Scientist: The target is a glutaredoxin domain-containing protein from Mesangiospermae.

Its sequence, possibly a single domain, is: MDKVIMKLASERAVVVFVRSNCGMCHAVTSLLQGELGVNAAVHELDKDPRGRDMERELSRRLGGAAVPAVFVGGSLVGGTNRVMSLHLAGDLVPMLKNAGALWL

The starting nanobody, numbered sequentially along the chain, is: QWQLVESGGGLVQAGGSLRLSCTASGRSSLPYVMGWYRQTAGNEREWVAFISESGRTLYADSVKGRFTISRDNAKNTVYLQMNSLKPEDTAVYYCARLEIPRDSPVVISYWGQGTPVTVSS

Computed backbone of the complex, before any changes:
């Protein structure tokens, strides 16, 4: 399962794993796509037959809720709390630029 | 390692205002943000507002324009001013301190006990 997640997460500069009915997932994708203008790929686990197994693995890596799970440059950055916290600390935008997800 | 104490919850009519307070005590050198979450029965806690060490703020869309987060560093206190309250704002409100280790995708979270807010129609 880890190989499947890592393959999907490596296909774009930013990949977000979500459930389609998830308020915190919407908050994160709204920040990335709406506020920051990132072209993030969104992968809906509830539409993937492997989704339950992927949720289990993501939950282990995040130490809690499995979604949203944000990957930048193929590396797991975190869930809602970490992504929002990094943004407010001024660390998220440089990370996105380093991965080629944002210009200037 | 951190203790957070909320106050200021209560019963208020729709259109009214409340001010929540969160006093923090503890020691840490990690970068962090402070924030407010809320939770209704049978649901996960929902993010409401964050404030950084430098005073930058971020709000959930559902509260933007109505709620204001602020801080008083001298008192180690974070506030949530809630205006134009709606019945949908009824929840237990939790203060949070979110420490951000540089080498981990996991945030270290400290939570208060919660303060109930009821908004009647």
């Amino acid at each position: 399962m880890d190989k499947v997640i890592m393959k999907l997460a490596s296909e774009r500069a930013v990949v977000v794993f979500v459930r389609s009915n998830c308020g915190m997932c919407h908050a994160v994708t709204s920040l990335l796509q709406g506020e920051l203008g990132v072209n993030a790929a969104v992968h809906e686990l509830d539409k993937d037959p492997r989704g339950r197994d992927m949720e289990r693995e993501l939950s282990r890596r995040l130490g809690g809720a499995a979604v949203p799970a944000v990957f930048v440059g193929g590396s797991l950055v975190g869930g809602t709390n970490r992504v929002m916290s990094l943004h407010l600390a001024g660390d998220l935008v440089p990370m996105l630029k380093n991965a080629g997800a944002l210009w200037l | 390692q951190w203790q957070l104490v909320e106050s200021g919850g209560g019963l208020v009519q729709a259109g009214g205002s409340l001010r929540l307070s969160c006093t923090a005590s503890g020691r840490s050198s990690l970068p962090y943000v402070m924030g407010w979450y809320r939770q209704t029965a049978g649901n996960e806690r929902e993010w409401v507002a964050f404030i950084s060490e430098s005073g930058r703020t971020l709000y959930a869309d559902s509260v933007k324009g109505r709620f204001t987060i602020s801080r008083d560093n001298a008192k180690n206190t974070v506030y949530l001013q809630m205006n134009s309250l709606k019945p949908e704002d009824t929840a237990v409100y939790y203060c949070a301190r979110l420490e951000i280790p540089r080498d981990s995708p996991v945030v270290i979270s400290y939570w208060g006990q919660g303060t109930p807010v009821t908004v009647s129609s």

Colleague: Every structure and binding outcome here comes from prediction, not measurement.

Scientist: What does mutating the binder's Phe50 to Trp, in CDR2, do?

Colleague: The predicted effect is negative, so the starting design remains our reference. Phe50 rests against the target's Met84 and Leu88, whereas the Trp variant has no reliable bound pose. The larger ring may not fit this hydrophobic patch.

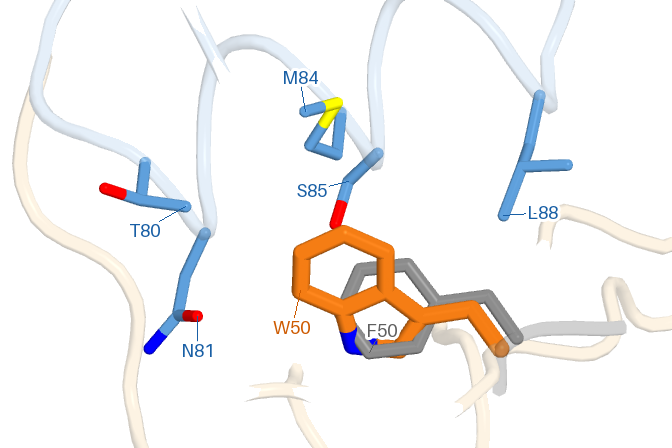
Phe50 to Trp, with the old side chain gray, the new one orange, and target residues including Asn81, Met84 and Leu88 blue. Dashes in these pictures mark polar contacts in a single prediction; the text counts only contacts that most of the models share.

Scientist: What about Pro101 to Leu together with Ser109 to Glu, in CDR3?

Colleague: The pair has a positive predicted effect and becomes the reference. Position 101 keeps its backbone hydrogen bond to the target's Arg82. Ser109 only grazes the target's Asn81, while the longer Glu hydrogen-bonds to it. That bond may help, but neither mutation can be credited separately.

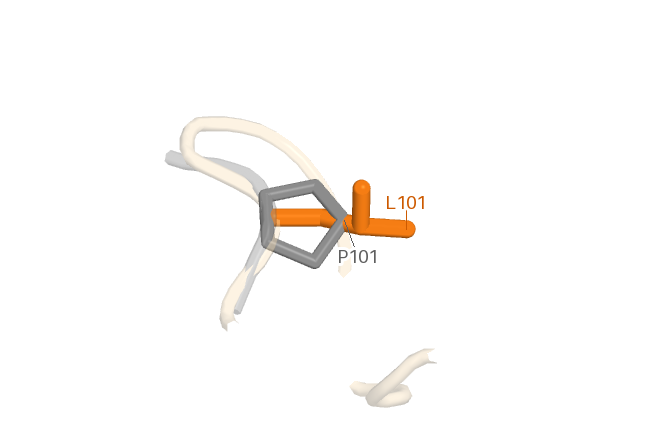
Pro101 to Leu, with no target residue near enough to draw.

Scientist: And Leu101 to His with Ser104 to Pro, in the same loop?

Colleague: The predicted effect is strongly negative. In the reference, both residues make backbone hydrogen bonds to the target's Arg82, but this variant cannot be placed with confidence. Proline restricts the backbone and lacks an amide hydrogen, so it might distort the loop, though His could also be responsible.

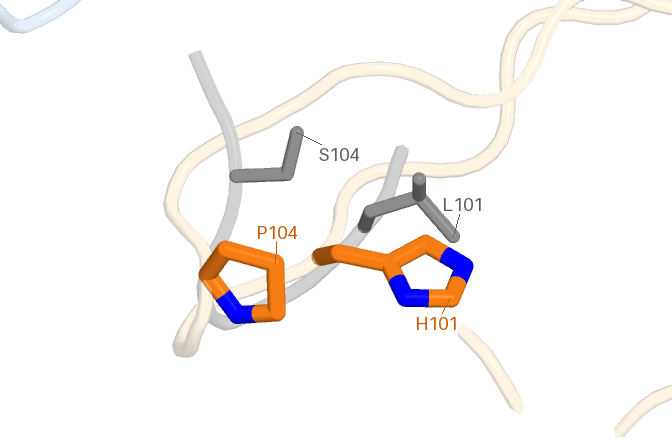
Leu101 to His and Ser104 to Pro, with no target residue close enough to show.

Scientist: How does Ser52 to Thr fare in CDR2?

Colleague: It comes out negative in the prediction. Either side chain contacts the target's Leu88, but with Thr the binder's Val33 loses that leucine, and its Arg56 loses a hydrogen bond to the backbone of target His87. The added methyl may nudge its neighbors out of place.

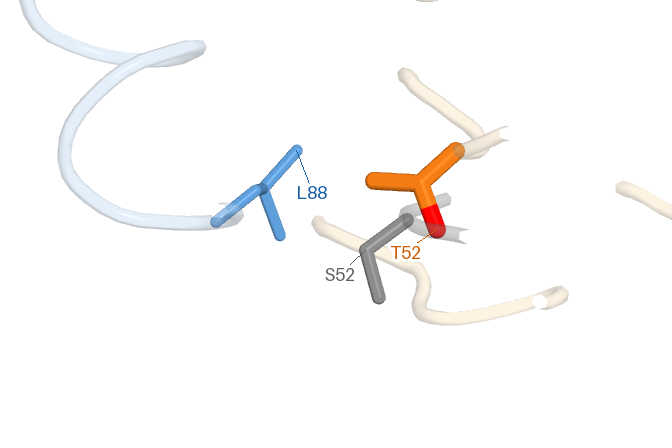
Ser52 to Thr beside the target's Leu88.

Scientist: What happens with Leu98 to Ile, in CDR3?

Colleague: The predicted effect is positive, making this the reference. Both isomers lie against the target's Asn81. Elsewhere, the binder's Tyr37, Phe50 and Leu58 gain contacts with target Met24, Asn81 and His87, respectively, while its Val107 loses Asn81. Branching nearer the backbone may let the surrounding surfaces settle together better.

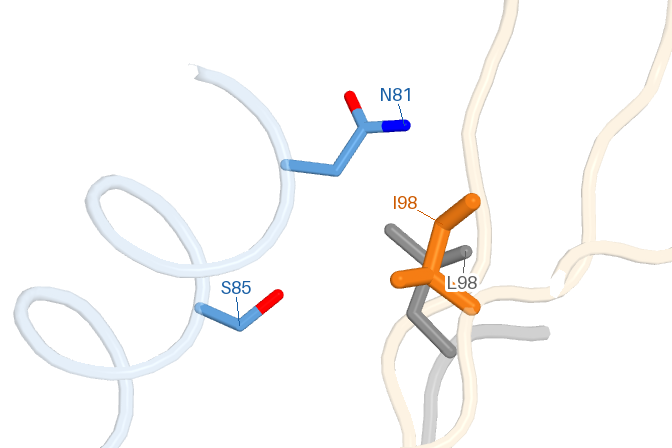
Leu98 to Ile near the target's Asn81 and Ser85.

Scientist: And Thr57 to Val, in CDR2?

Colleague: The predicted effect is about neutral, so Thr stays. Both residues merely brush the target's Leu88, which may be why trading a hydroxyl for a methyl matters little.

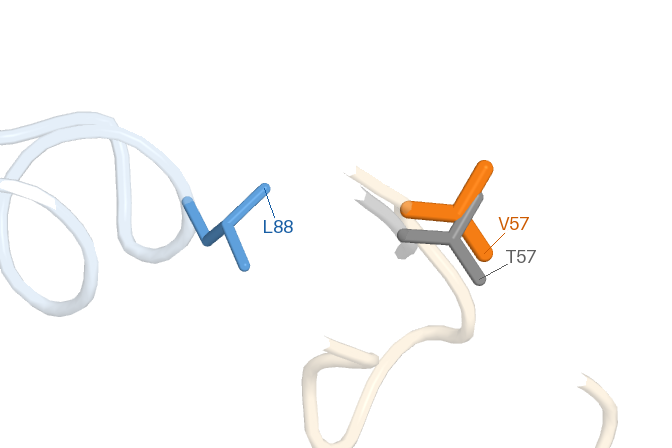
Thr57 to Val with the target's Leu88.

Scientist: Suppose Val33 to Ser in CDR1 comes with Leu58 to Val in CDR2?

Colleague: That has a large negative predicted effect. In the reference, Val33 contacts the target's Ser85, and Leu58 lies across its Met84, His87 and Leu88. The variant yields no dependable pose. Both mutations remove nonpolar bulk and may leave gaps, but their shares cannot be separated.

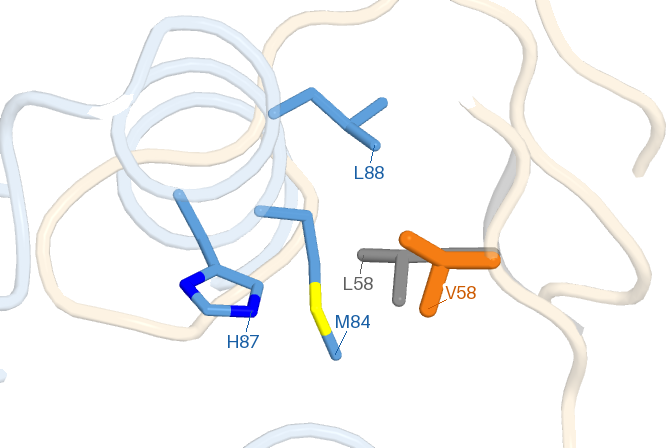
Leu58 to Val, overlaid on the reference pose, with target Met84, His87 and Leu88.

Scientist: What does Val106 to Gln do in CDR3?

Colleague: Its predicted effect is positive, and it joins the reference. Val contacts only the target's Leu62. Gln keeps that contact, reaches target Gly63 and hydrogen-bonds to the backbone of target Arg61, although the binder's Trp47 loses target Ala27. A longer side chain ending in an amide seems suited to this accessible stretch of backbone.

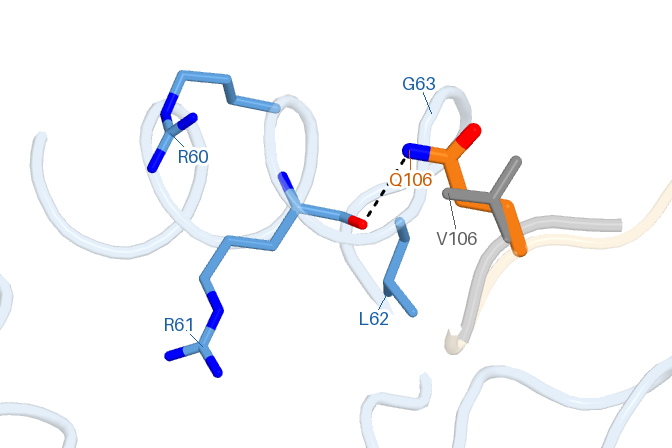
Val106 to Gln alongside the target's Arg60, Arg61, Leu62 and Gly63.

Scientist: And next door, Pro105 to Ser?

Colleague: Here the predicted effect is negative. Ser retains proline's contact with the target's Leu76 and adds a hydrogen bond to the backbone of target Arg61, so the contacts do not explain the decline. Perhaps proline's rigidity helps shape the loop.

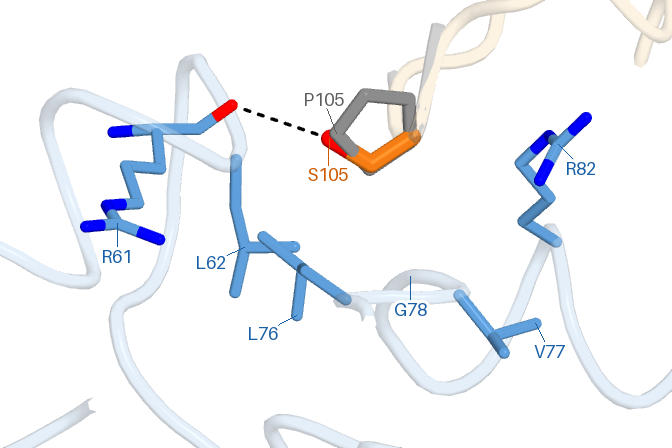
Pro105 to Ser amid target residues including Arg61, Leu76 and Arg82.

Scientist: How about Ile98 to Gln, in CDR3?

Colleague: Strongly negative, by the prediction. Gln still lies against the target's Asn81 and adds a hydrogen bond to its Ser85, but the binder's Phe50 loses target Met84. The new bond may not repay the cost of stripping water from a polar amide.

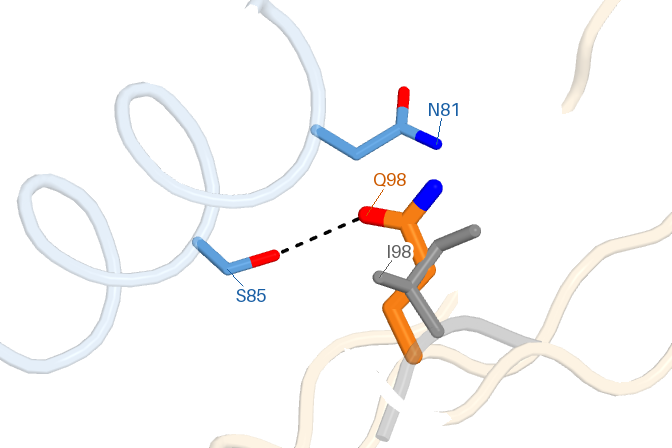
Ile98 to Gln beside the target's Asn81 and Ser85.

Scientist: What if Leu58 to Arg in CDR2 is paired with Pro105 to Ile in CDR3?

Colleague: Together they have a strongly negative predicted effect. Arg58 keeps the target's Met84 and Leu88, exchanges His87 for Leu31, and forms a salt bridge to Glu35, while the binder's Lys64 loses its own bridge to that residue. Ile105 extends from target Leu76 to Leu62 and Val77, but the binder's Gln106 loses target Gly63. Charge beside a hydrophobic patch or a loosened loop could be the cost; neither is isolated.

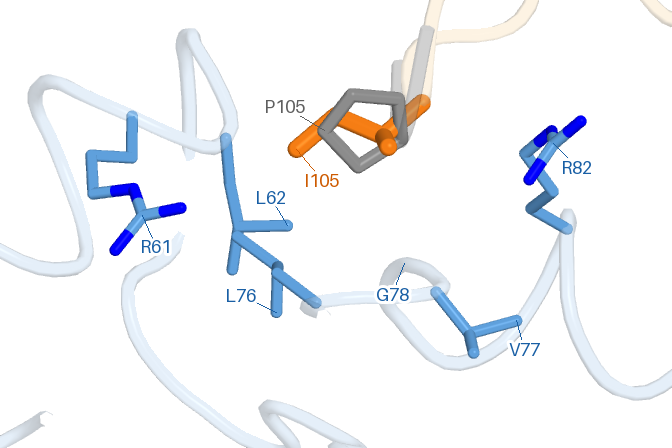
Pro105 to Ile among target residues including Leu62, Leu76 and Val77.

Scientist: What comes of Arg56 to Trp, in CDR2?

Colleague: A large negative effect is predicted. Arg56 both presses against the target's Leu88 and hydrogen-bonds to its backbone, while Trp hardly reaches it. A rigid ring apparently cannot replace a flexible chain tipped with hydrogen-bond donors.

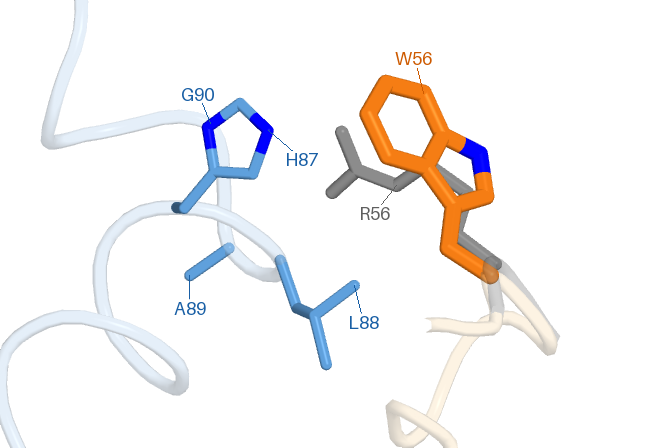
Arg56 to Trp near the target's His87, Leu88, Ala89 and Gly90.

Scientist: And Ser52 to Thr in CDR2, this time with Glu109 to Arg in CDR3?

Colleague: The predicted effect is strongly negative. Thr52 contacts the target's Leu88, which Ser only skims in this reference. Arg109 loses glutamate's hydrogen bond to target Asn81 and just grazes that residue and Gly63. Thr alone is unfavorable on an earlier reference, so the lost bond and reversed charge may add to an existing penalty.

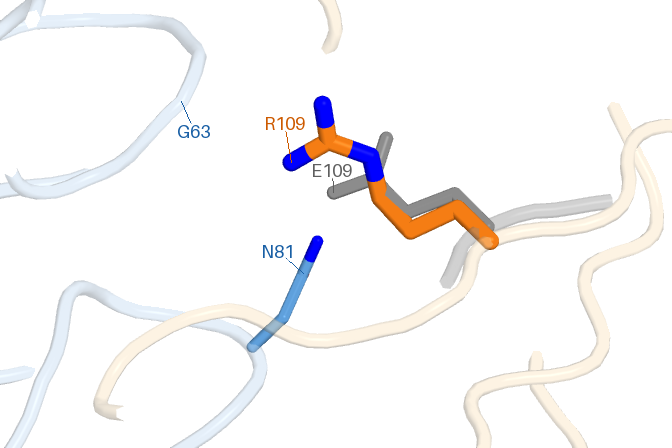
Glu109 to Arg with the target's Gly63 and Asn81.

Scientist: What about Gln106 to Val plus Ile108 to Lys, both in CDR3?

Colleague: That variant's predicted effect is negative. Val106 retains the target's Leu62 but gives up Gly63 and the bond to the Arg61 backbone. Neither residue at binder position 108 has a stable target contact. Undoing the earlier gain at 106 could account for the result, though Lys may contribute.

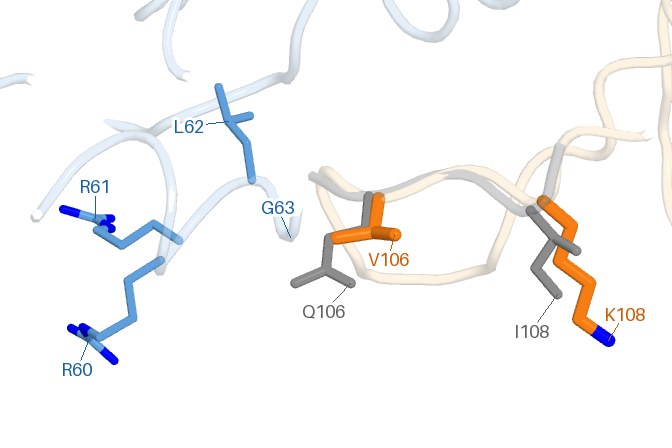
Gln106 to Val and Ile108 to Lys, with target Arg60 through Gly63.

Scientist: How does Thr57 to Tyr in CDR2 fare with Ile98 to Arg in CDR3?

Colleague: The prediction shows a large negative effect. Tyr57, like Thr, scarcely meets the target's Leu88. Arg98 keeps the contact with target Asn81 and adds hydrogen bonds to it and Ser85. However, the binder's Tyr37 and Trp47 lose target Met24, and its Glu44 loses a salt bridge to target Arg19. A long, charged residue at 98 may displace the framework, although Tyr's role remains unresolved.

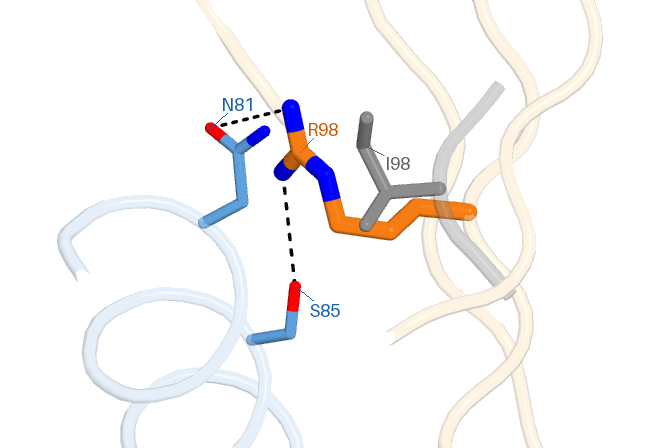
Ile98 to Arg near the target's Asn81 and Ser85.

Scientist: And Ile100 to Leu, in CDR3?

Colleague: Essentially neutral in the prediction, so the reference keeps Ile. Ile contacts the target's Ser85, and Leu also reaches its Arg82 and Leu86. The contacts do not explain why that wider reach brings no gain.

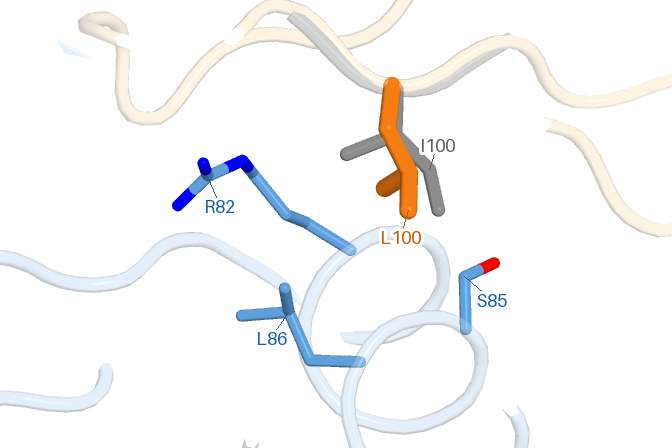
Ile100 to Leu beside the target's Arg82, Ser85 and Leu86.

Scientist: What does Ile51 to Ala do in CDR2?

Colleague: The predicted effect is roughly neutral, and the reference stands. Either residue makes only glancing contact with the target's Leu88, so this side chain probably contributes little to the interface.

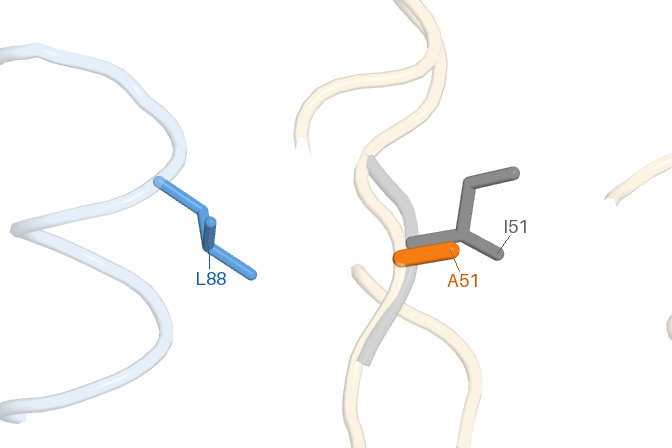
Ile51 to Ala with the target's Leu88.

Scientist: And Gln106 to Leu, in CDR3?

Colleague: A negative effect is predicted. Like Val, Leu contacts the target's Leu62 but lacks the Gly63 contact and the hydrogen bond to the Arg61 backbone. Since Leu is close to Gln in size, the amide seems to matter more than bulk.

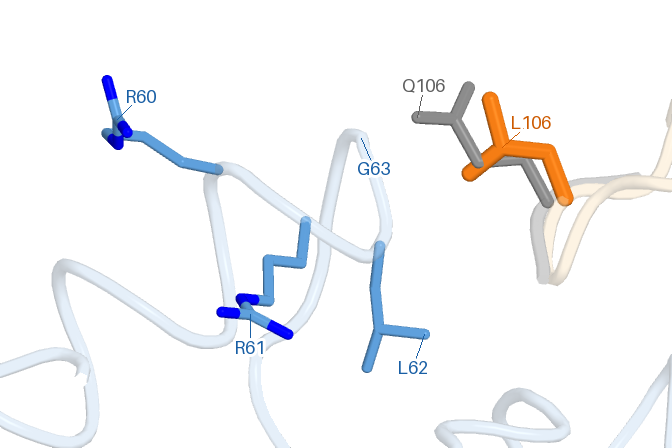
Gln106 to Leu alongside target Arg60, Arg61, Leu62 and Gly63.

Scientist: Which design comes out best overall?

Colleague: The one carrying Leu98 to Ile, Pro101 to Leu, Val106 to Gln and Ser109 to Glu, all in CDR3. Their combined predicted effect is strongly positive relative to the start, and the interface is modelled with moderate confidence.

Its sequence is: QWQLVESGGGLVQAGGSLRLSCTASGRSSLPYVMGWYRQTAGNEREWVAFISESGRTLYADSVKGRFTISRDNAKNTVYLQMNSLKPEDTAVYYCARIEILRDSPQVIEYWGQGTPVTVSS

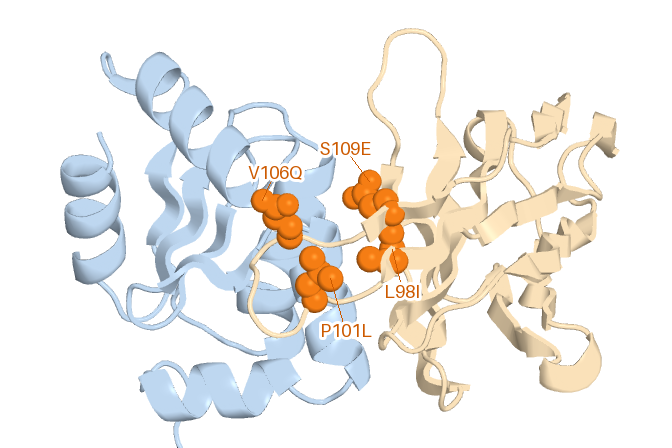
The whole final complex, with the target pale blue, the binder pale orange, and side chains that differ from the start as orange spheres.

Scientist: So what does this target want from a binder?

Colleague: The predictions favor close, largely nonpolar packing along the target's helical stretch from Asn81 to Leu88. The binder's Phe50 and Leu58 cover target Met84 and Leu88, its Val33 and Ile100 meet target Ser85, and its Arg56 bonds to the Leu88 backbone. Facing target Asn81, they favor Ile at binder position 98, with hydrogen bonds supplied by the binder's Tyr37 and Glu109, though Glu's benefit appears only alongside Leu101.

Elsewhere in CDR3, the favored design has Pro105 against target Leu76, the Gln106 amide reaching the backbone of target Arg61, and backbone hydrogen bonds to target Arg82. In the framework, Tyr37 and Trp47 cover target Met24, while Glu44 and Lys64 pair with target Arg19 and Glu35.

The predictions disfavor Trp at binder position 50 or 56, Thr at 52, Gln and possibly Arg at 98, Ser at 105, and Val or Leu at 106. They tolerate Ala at 51, Val at 57 and Leu at 100. An added hydrogen bond is not enough by itself: the same glutamine is favored beside the target's backbone at 106 and strongly disfavored against its helix at 98.